# Substitutions in a nanobody against an HTH LytTR-type protein

The target is an HTH LytTR-type domain-containing protein from Betaproteobacteria.

Target sequence: MESAIGWEAAHRGPESTSKRRRLALKSGSRTFLVDVEQVDWVEAAGNYLVFHAGRERYTVRLTMREMEPRLAAANIVRIHKSTFVNLDRVKSIEPIHAGDHLVTLQDGTELVMSRTYRPRVNAALFLDDSPR

Starting nanobody, numbered sequentially: QVQLQESGGGLVQAGGSLRLSCAASGSVTSNNAMGWYRQAPGKQREFVAISAGTHPAYAGSVKGRFTISRDNAKNTVYLQMNSLEPEDTAVYYCNVKRGGVDYWGQGTQVTVSA

Here is the predicted structure of the unmutated complex.
């Protein structure tokens, strides 16, 4: 439930926390409300996605296809057929071999970005997507 | 700091198989990329395979013959090498990428005889 904020007639202010984009991640019998901006990266594991948010891991029955448009709105983009990454968490990107790249996150996590996904990641980061 | 101990190298005939192991010590976690490179006499070190996240990547010359796998509980990466050819003869180096820095093992010799 949301109500207007008396000290601001605007559309933001203290209520911005309650309007924060949260994911309802059902894992077993529990539902976790996770601020999407706290998600660092997501991986597919069988019929499940594992959401990595700091030290927390949420294993939920969802597909990459179901989640892609919802995560893209929060700058969390697909870098591999089985991996999303929060671009706000990326420290560096460097080539590995044959167009594949290693994506290093601020916390030191290293992930493979396949060449298929490179153009969309480069566009989201305003990088030169020239093959070399 | 990170220290890497390779094992499993040796002499094998063409068509044979070997399995390399590399145990990492220190602050290596499942989040860190681990992989294999190799250097043949007179050549530059070249990429072989990397395990990072949910999918590995391979050099074209070894794809289909080599398989990288990882035991995160032991901080150990493996390289199963099948259908070995004399051109696979090299010193194989374990690599860990941590925070954008490469750490290297001492290497293990693989020799494939005709």
């Amino acid at each position: 439930m949301e109500s207007a904020i008396g000290w601001e007639a605007a559309h933001r202010g203290p209520e911005s926390t309650s309007k924060r984009r949260r994911l309802a991640l059902k894992s077993g019998s529990r539902t976790f409300l996770v601020d999407v901006e706290q998600v660092d990266w997501v991986e597919a594991a069988g019929n499940y996605l594992v959401f990595h948010a700091g030290r927390e891991r949420y294993t939920v029955r969802l597909t990459m296809r179901e989640m892609e448009p919802r995560l893209a709105a929060a700058n969390i983009v697909r870098i591999h057929k089985s991996t999303f990454v929060n671009l706000d968490r990326v420290k560096s990107i460097e080539p590995i071999h044959a167009g594949d790249h290693l994506v290093t996150l601020q916390d030191g996590t290293e992930l493979v970005m396949s060449r298929t996904y490179r153009p969309r990641v480069n566009a989201a980061l305003f990088l030169d997507d020239s093959p070399r | 700091q990170v220290q890497l101990q390779e094992s499993g190298g040796g002499l094998v005939q063409a068509g044979g198989s070997l399995r390399l192991s590399c145990a990492a010590s220190g602050s290596v976690t499942s989040n860190n990329a681990m992989g294999w490179y190799r250097q043949a006499p007179g050549k530059q070190r070249e990429f072989v395979a990397i395990s990072a996240g949910t999918h590995p990547a391979y050099a074209g010359s070894v794809k289909g013959r080599f398989t990288i796998s990882r035991d995160n509980a032991k901080n150990t990466v493996y390289l199963q090498m099948n259908s070995l050819e004399p051109e696979d003869t090299a010193v194989y180096y374990c690599n860990v990428k941590r925070g954008g820095v490469d750490y290297w093992g001492q290497g293990t010799q693989v020799t494939v005889s005709a």

All structures and binding outcomes here are computational estimates, and none has been measured.

## Step 1

Three binder residues change: asparagine 32 to lysine, isoleucine 50 to aspartate and glycine 100 to threonine. Asn32 grazes target Gly108 and Glu110, Ile50 rests on target Ile96, and Gly100 has no stable partner. The predicted effect is that binding gets neither stronger nor weaker, so the starting design stays.

The nanobody sits differently. Lys32 forms a salt bridge with target Asp107 and Thr100 meets target Trp41 and Leu111, perhaps offsetting the hydrophobic contact lost at position 50.

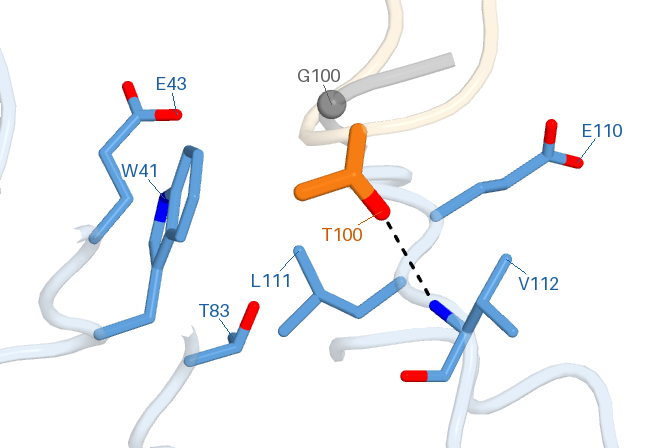
Glycine 100 (gray) to threonine (orange) near target Trp41, Glu110 and Leu111 (blue), with the old binder superimposed on the new pose. Throughout, dashed lines are the polar contacts of just the one model drawn; the discussion ignores those that don't recur across predictions.

## Step 2

Alanine 33 changes to arginine in CDR1, and histidine 55 to tyrosine in CDR2. Ala33 contacts target Leu102 and Glu110, while His55 lies against target His80 and hydrogen-bonds to target Ser82. These substitutions yield a looser predicted binder and are dropped. No reliable pose emerges, possibly because the larger side chains crowd the interface.

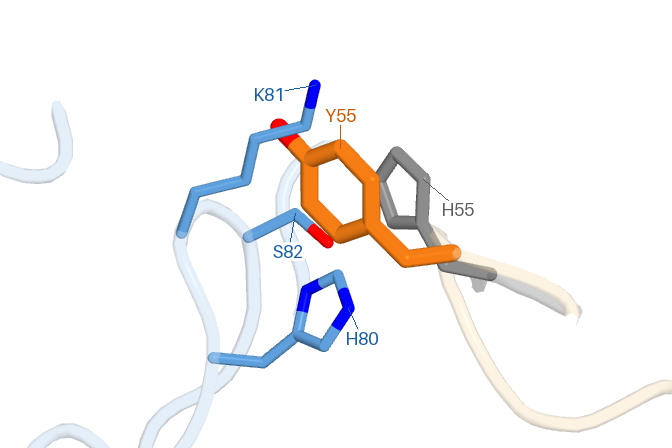
Histidine 55 to tyrosine, overlaid on the earlier pose beside target His80 and Ser82.

## Step 3

In CDR2, threonine 54 changes to aspartate, histidine 55 to serine and tyrosine 58 to tryptophan. Thr54 touches target Glu43, His55 touches target His80 and Ser82, and Tyr58 makes no lasting contact. With these substitutions, the complex is predicted to form less readily, and none is kept. The pose is uncertain, but Asp54 may repel target Glu43.

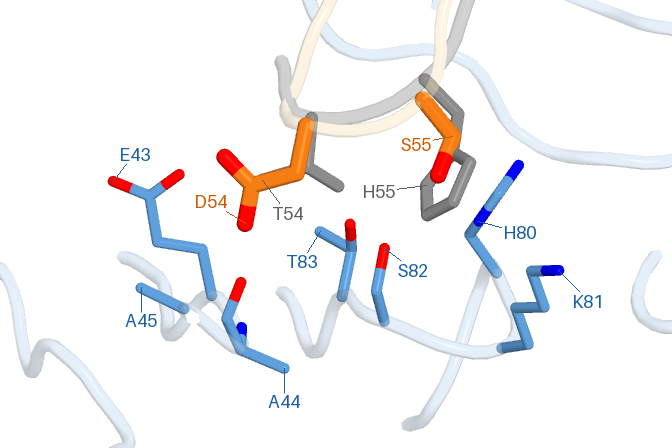
Threonine 54 to aspartate and histidine 55 to serine, overlaid on the earlier pose near target Glu43 and His80.

## Step 4

Serine 30 changes to arginine, lysine 97 to tyrosine and glycine 99 to isoleucine. Only Lys97, in CDR3, has a steady partner, target Leu102. We would expect binding to be weaker than that of the starting design, which stays. The variant cannot be placed reliably, leaving the cause unresolved.

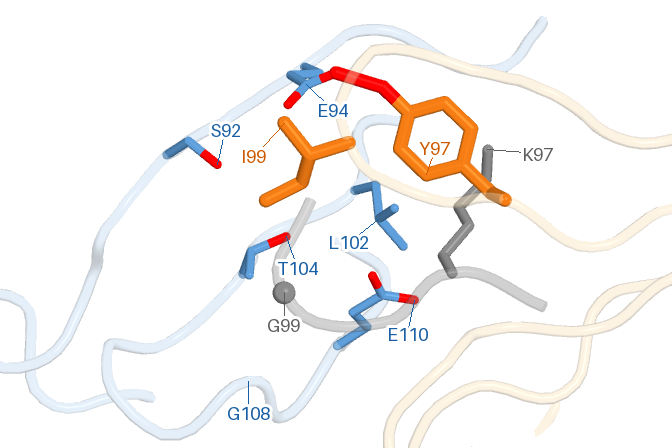
Lysine 97 to tyrosine and glycine 99 to isoleucine, near target Glu94 and Leu102.

## Step 5

Histidine 55, beside target His80 and Ser82, changes to asparagine. Against the starting design, this substitution likely wins on binding, and it is carried forward. Asn55 retains both partners and adds a hydrogen bond to target Thr83, suggesting that a compact amide suits this polar site better than a ring.

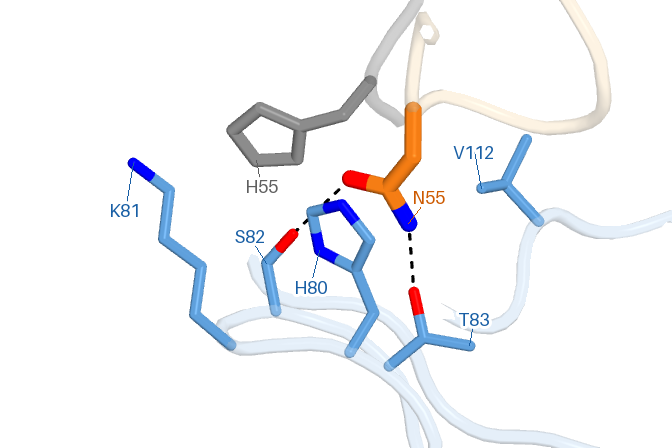
Histidine 55 to asparagine, with target His80, Ser82 and Thr83.

## Step 6

Glycine 53 changes to asparagine and lysine 97 to alanine. Gly53 shares a backbone hydrogen bond with target Glu110, and Lys97 leans on target Leu102. The modelled interaction loses much strength against the best design so far, and the pair is discarded. No dependable pose is found. Crowding at 53 or lost packing at 97 could be responsible.

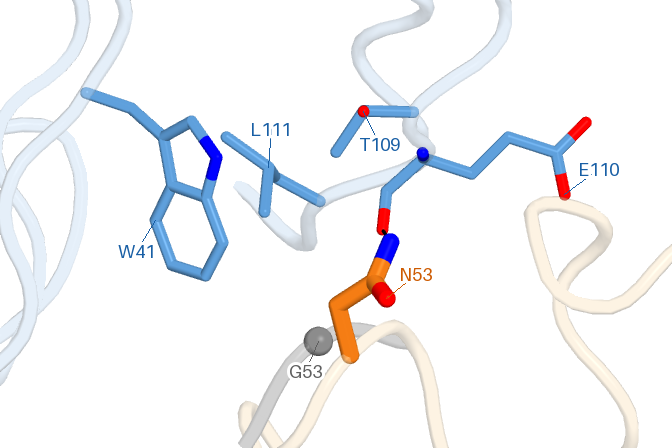
Glycine 53 to asparagine, near target Trp41 and Glu110.

## Step 7

Lysine 97, against target Leu102, changes to arginine. The expected effect is essentially unchanged binding, so lysine stays. Arg97 keeps that contact, touches target Glu110 and forms a salt bridge with target Glu94. The cost of removing water from the charges may cancel the gain.

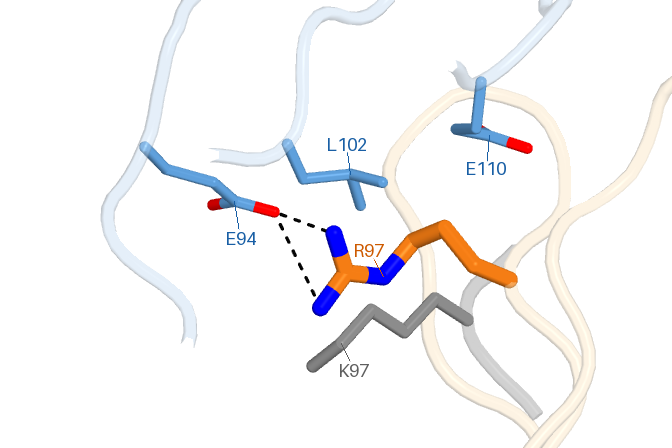
Lysine 97 to arginine, with target Glu94, Leu102 and Glu110.

## Step 8

Alanine 33, which nestles against target Leu102 and Glu110 and bonds to the latter through its backbone, changes to asparagine. This yields a far looser predicted binder and is rejected. The pose is unresolved, but the result suggests little tolerance for a projecting amide here.

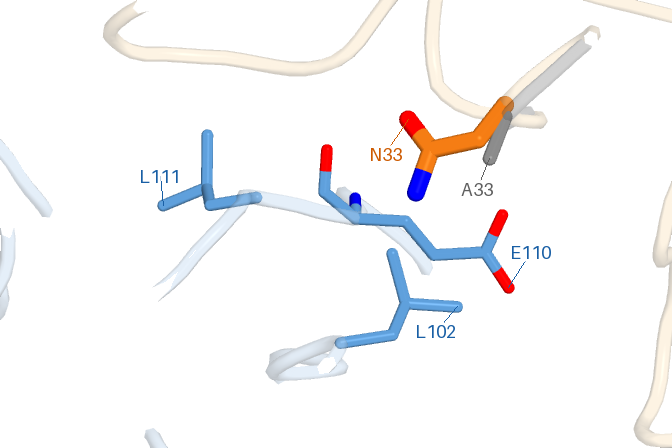
Alanine 33 to asparagine, overlaid on the earlier pose beside target Leu102 and Glu110.

## Step 9

Asparagine 31 changes to histidine, alanine 33 to arginine and tyrosine 58 to asparagine. Asn31 contacts target Thr109 and Glu110, Ala33 contacts target Leu102 and Glu110, and Tyr58 brushes target His97. After these changes, the complex is expected to form far less readily, so none is retained. No convincing pose appears. A long side chain at 33 is again suspect, though not isolated.

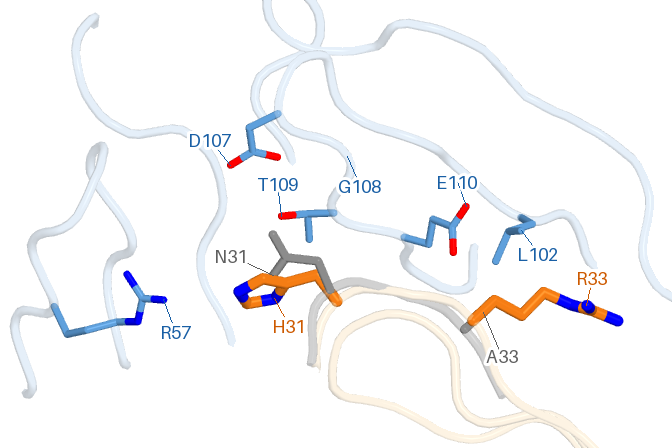
Asparagine 31 to histidine and alanine 33 to arginine, overlaid on the earlier pose near target Thr109 and Glu110.

## Step 10

Glycine 53 changes to proline, threonine 54 to valine and valine 101 to glutamate. Gly53 bonds to the backbone of target Glu110, Thr54 hydrogen-bonds to target Glu43, and Val101 has no regular partner. We would expect binding on par with the best design so far, which stays.

Pro53 lacks an amide hydrogen and loses the backbone bond. Possible compensation comes from Val54 reaching target Trp41 and Asn31 bonding to target Thr109.

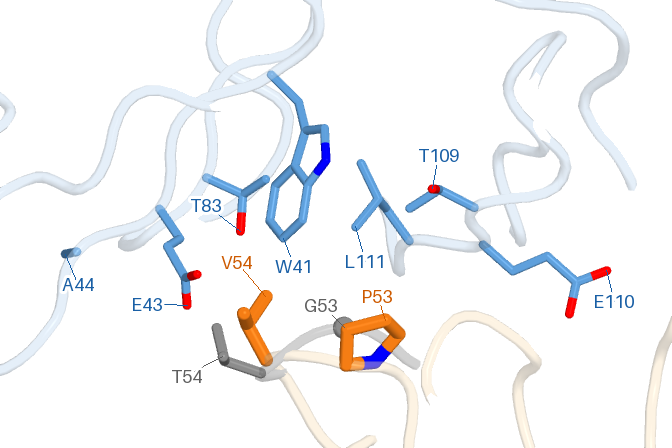
Glycine 53 to proline and threonine 54 to valine, near target Trp41, Glu43 and Glu110.

## Step 11

Alanine 52 changes to threonine, threonine 54 to valine and proline 56 to threonine. Ala52 touches target Leu111, Thr54 bonds to target Glu43, and Pro56 makes no steady contact. Against the best design so far, this combination likely wins on binding, and all three are kept.

Thr52 adds contact with target Glu110, Val54 lies against target Trp41, Glu43 and Leu111, and the Thr56 backbone bonds to target His80. Asn55 trades its bond to target Ser82 for one to the backbone of target Val112. Broader hydrophobic packing and release of proline's backbone constraint may both contribute.

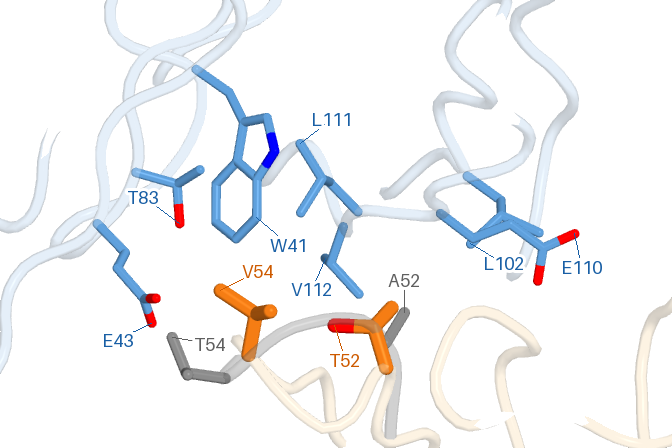
Alanine 52 to threonine and threonine 54 to valine, with target Trp41, Glu110 and Leu111.

## Step 12

Alanine 33 changes to serine, threonine 52 to alanine and threonine 56 to proline. Ala33 contacts target Leu102 and Glu110, Thr52 contacts target Glu110 and Leu111, and Thr56 bonds to target His80. The predicted interaction loses a great deal of strength, and the variant is set aside.

Ser33 adds a hydrogen bond to target Glu110, but position 56 loses its bond and Val54 leaves target Trp41 and Leu111. The two reversions plausibly undo the fit of CDR2.

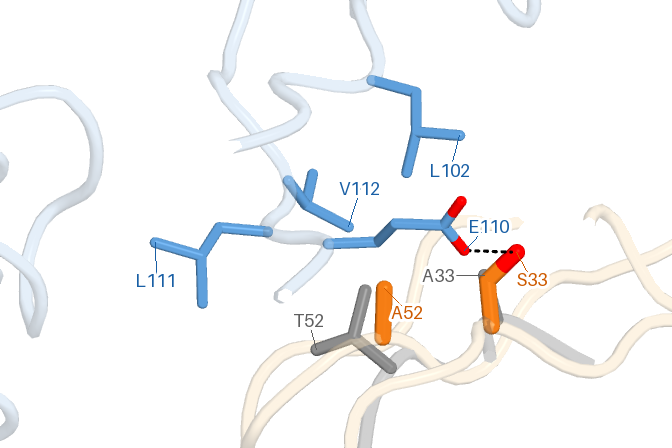
Alanine 33 to serine and threonine 52 to alanine, near target Glu110 and Leu111.

## Step 13

Asparagine 31 changes to threonine and asparagine 55 to phenylalanine. Asn31 touches target Gly108 and Thr109, while Asn55 bonds to target Thr83 and Val112. The predicted effect is that binding gets much weaker, so neither substitution is kept. No trustworthy pose is available, but phenylalanine cannot supply the amide's hydrogen bonds, which may explain the loss.

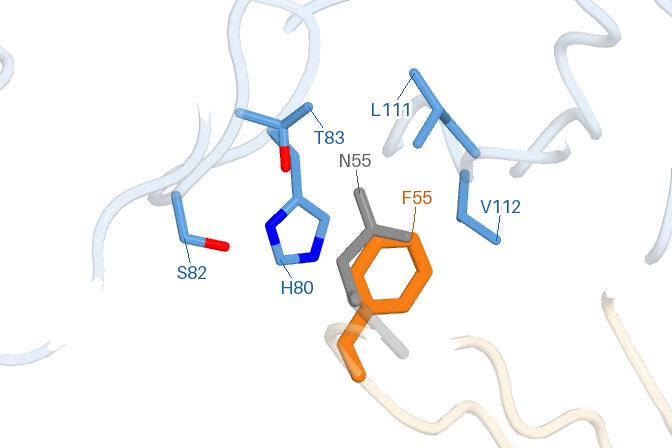
Asparagine 55 to phenylalanine, near target His80, Thr83 and Val112.

## Step 14

Alanine 33 changes to valine and lysine 97 to arginine. Both old residues touch target Leu102, and the Ala33 backbone bonds to target Glu110. The pair yields a tighter predicted binder and is adopted.

Val33 fits against target Leu102 and Glu110 without that bond, and Arg97 pairs with target Glu94. Since arginine alone ties in step 7, the gain may depend on valine or on the since-altered CDR2.

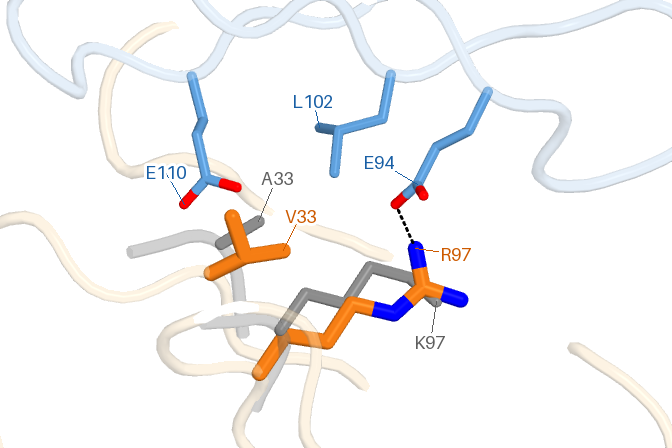
Alanine 33 to valine and lysine 97 to arginine, with target Glu94, Leu102 and Glu110.

## Step 15

Valine 33 changes to serine, threonine 56 to serine and arginine 98 to leucine. Val33 touches target Leu102 and Glu110, the Thr56 backbone bonds to target His80, and Arg98 lacks a stable partner. With these substitutions, the complex is predicted to form more readily, and all are carried forward.

Ser33 bonds to target Glu110 through both backbone and hydroxyl, Ser56 preserves the backbone bond, and Leu98 makes no lasting contact. The Ser33 bonds are a plausible cause, although the three effects cannot be separated.

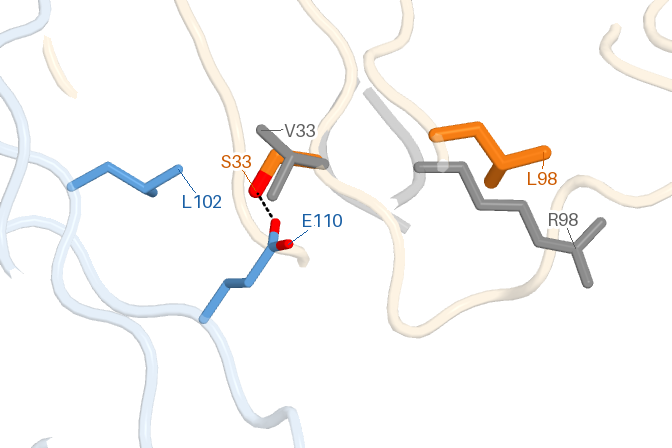
Valine 33 to serine and arginine 98 to leucine, with target Leu102 and Glu110.

## Step 16

Isoleucine 50 changes to phenylalanine, asparagine 55 to histidine and alanine 57 to serine. Ile50 touches target Ile96, Asn55 bonds to target Thr83 and Val112, and Ala57 rests on target Asp100 and Val112. Against the best design so far, this variant likely loses heavily on binding and is dropped.

His55 retains those bonds and Phe50 also reaches target Leu102. However, Ser57 only skims the surface, framework Phe47 leaves target Ile96, and Ser56 loses its bond to target His80. The added bulk may displace neighbouring contacts.

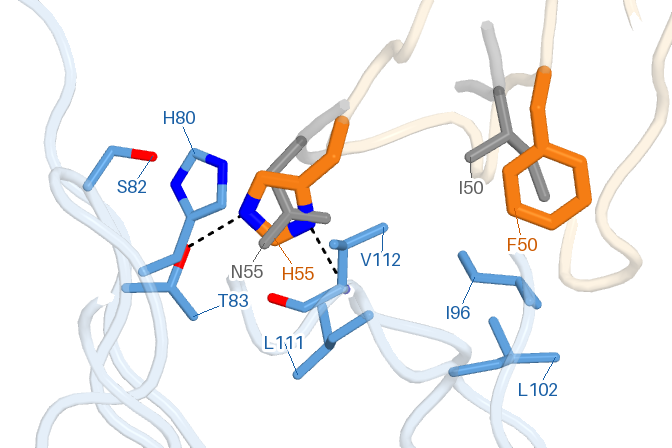
Isoleucine 50 to phenylalanine and asparagine 55 to histidine, near target His80, Thr83 and Ile96.

## Step 17

Asparagine 55 changes to phenylalanine, alanine 57 to histidine and alanine 59 to asparagine. Asn55 bonds to target Thr83 and Val112, Ala57 touches target Asp100 and Val112, and Ala59 grazes target His97. We would expect binding to be far weaker than that of the best design so far, which stays. The placement is uncertain, but rings at 55 and 57 may crowd a close fit.

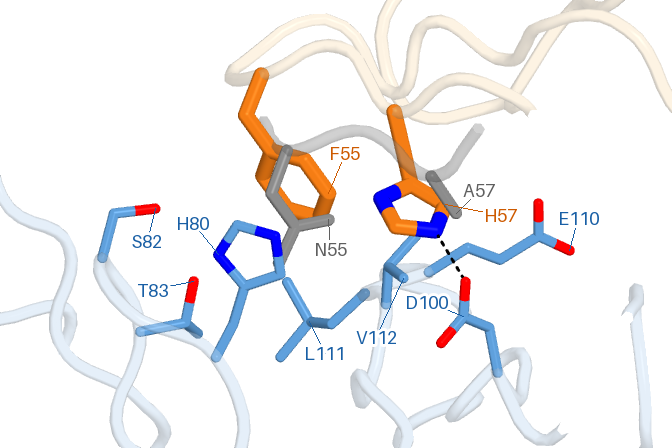
Asparagine 55 to phenylalanine and alanine 57 to histidine, near target Thr83, Asp100 and Val112.

## What the predictions favor

The best design overall comes from step 15 and is predicted to bind far better than the start, with a confidently modelled interface.

Final sequence: QVQLQESGGGLVQAGGSLRLSCAASGSVTSNNSMGWYRQAPGKQREFVAISTGVNSAYAGSVKGRFTISRDNAKNTVYLQMNSLEPEDTAVYYCNVRLGGVDYWGQGTQVTVSA

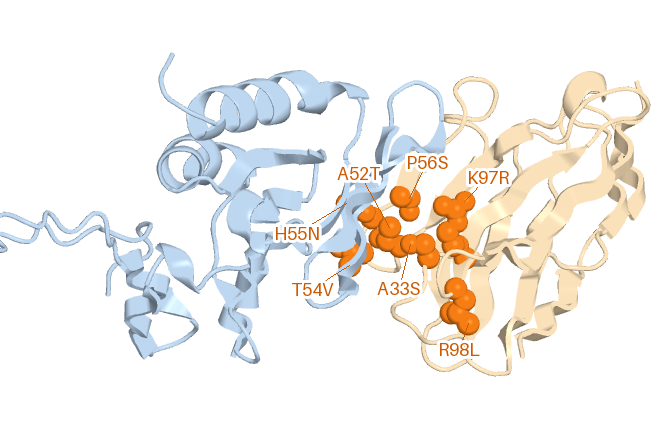
The final complex, with the target pale blue, the binder pale orange and side chains that differ from the start as orange spheres.

The predictions favor an interface carried largely by compact CDR2 side chains. Thr52 and Val54 cover the target patch around Trp41 and Leu111, the Asn55 amide bonds to target Thr83 and Val112, and a small Ala57 sits alongside. Serine or threonine at 56 allows a backbone bond to target His80. Around this core, hydrophobic Phe47 and Ile50 meet target Ile96, a short residue at 33 such as serine or valine faces target Glu110, and Arg97 pairs with target Glu94, though without predicted benefit alone.

The clearest substitution to avoid is asparagine at 33. Arginine at 33 and aromatic rings at 55 are also disfavored, mostly on evidence from combined substitutions.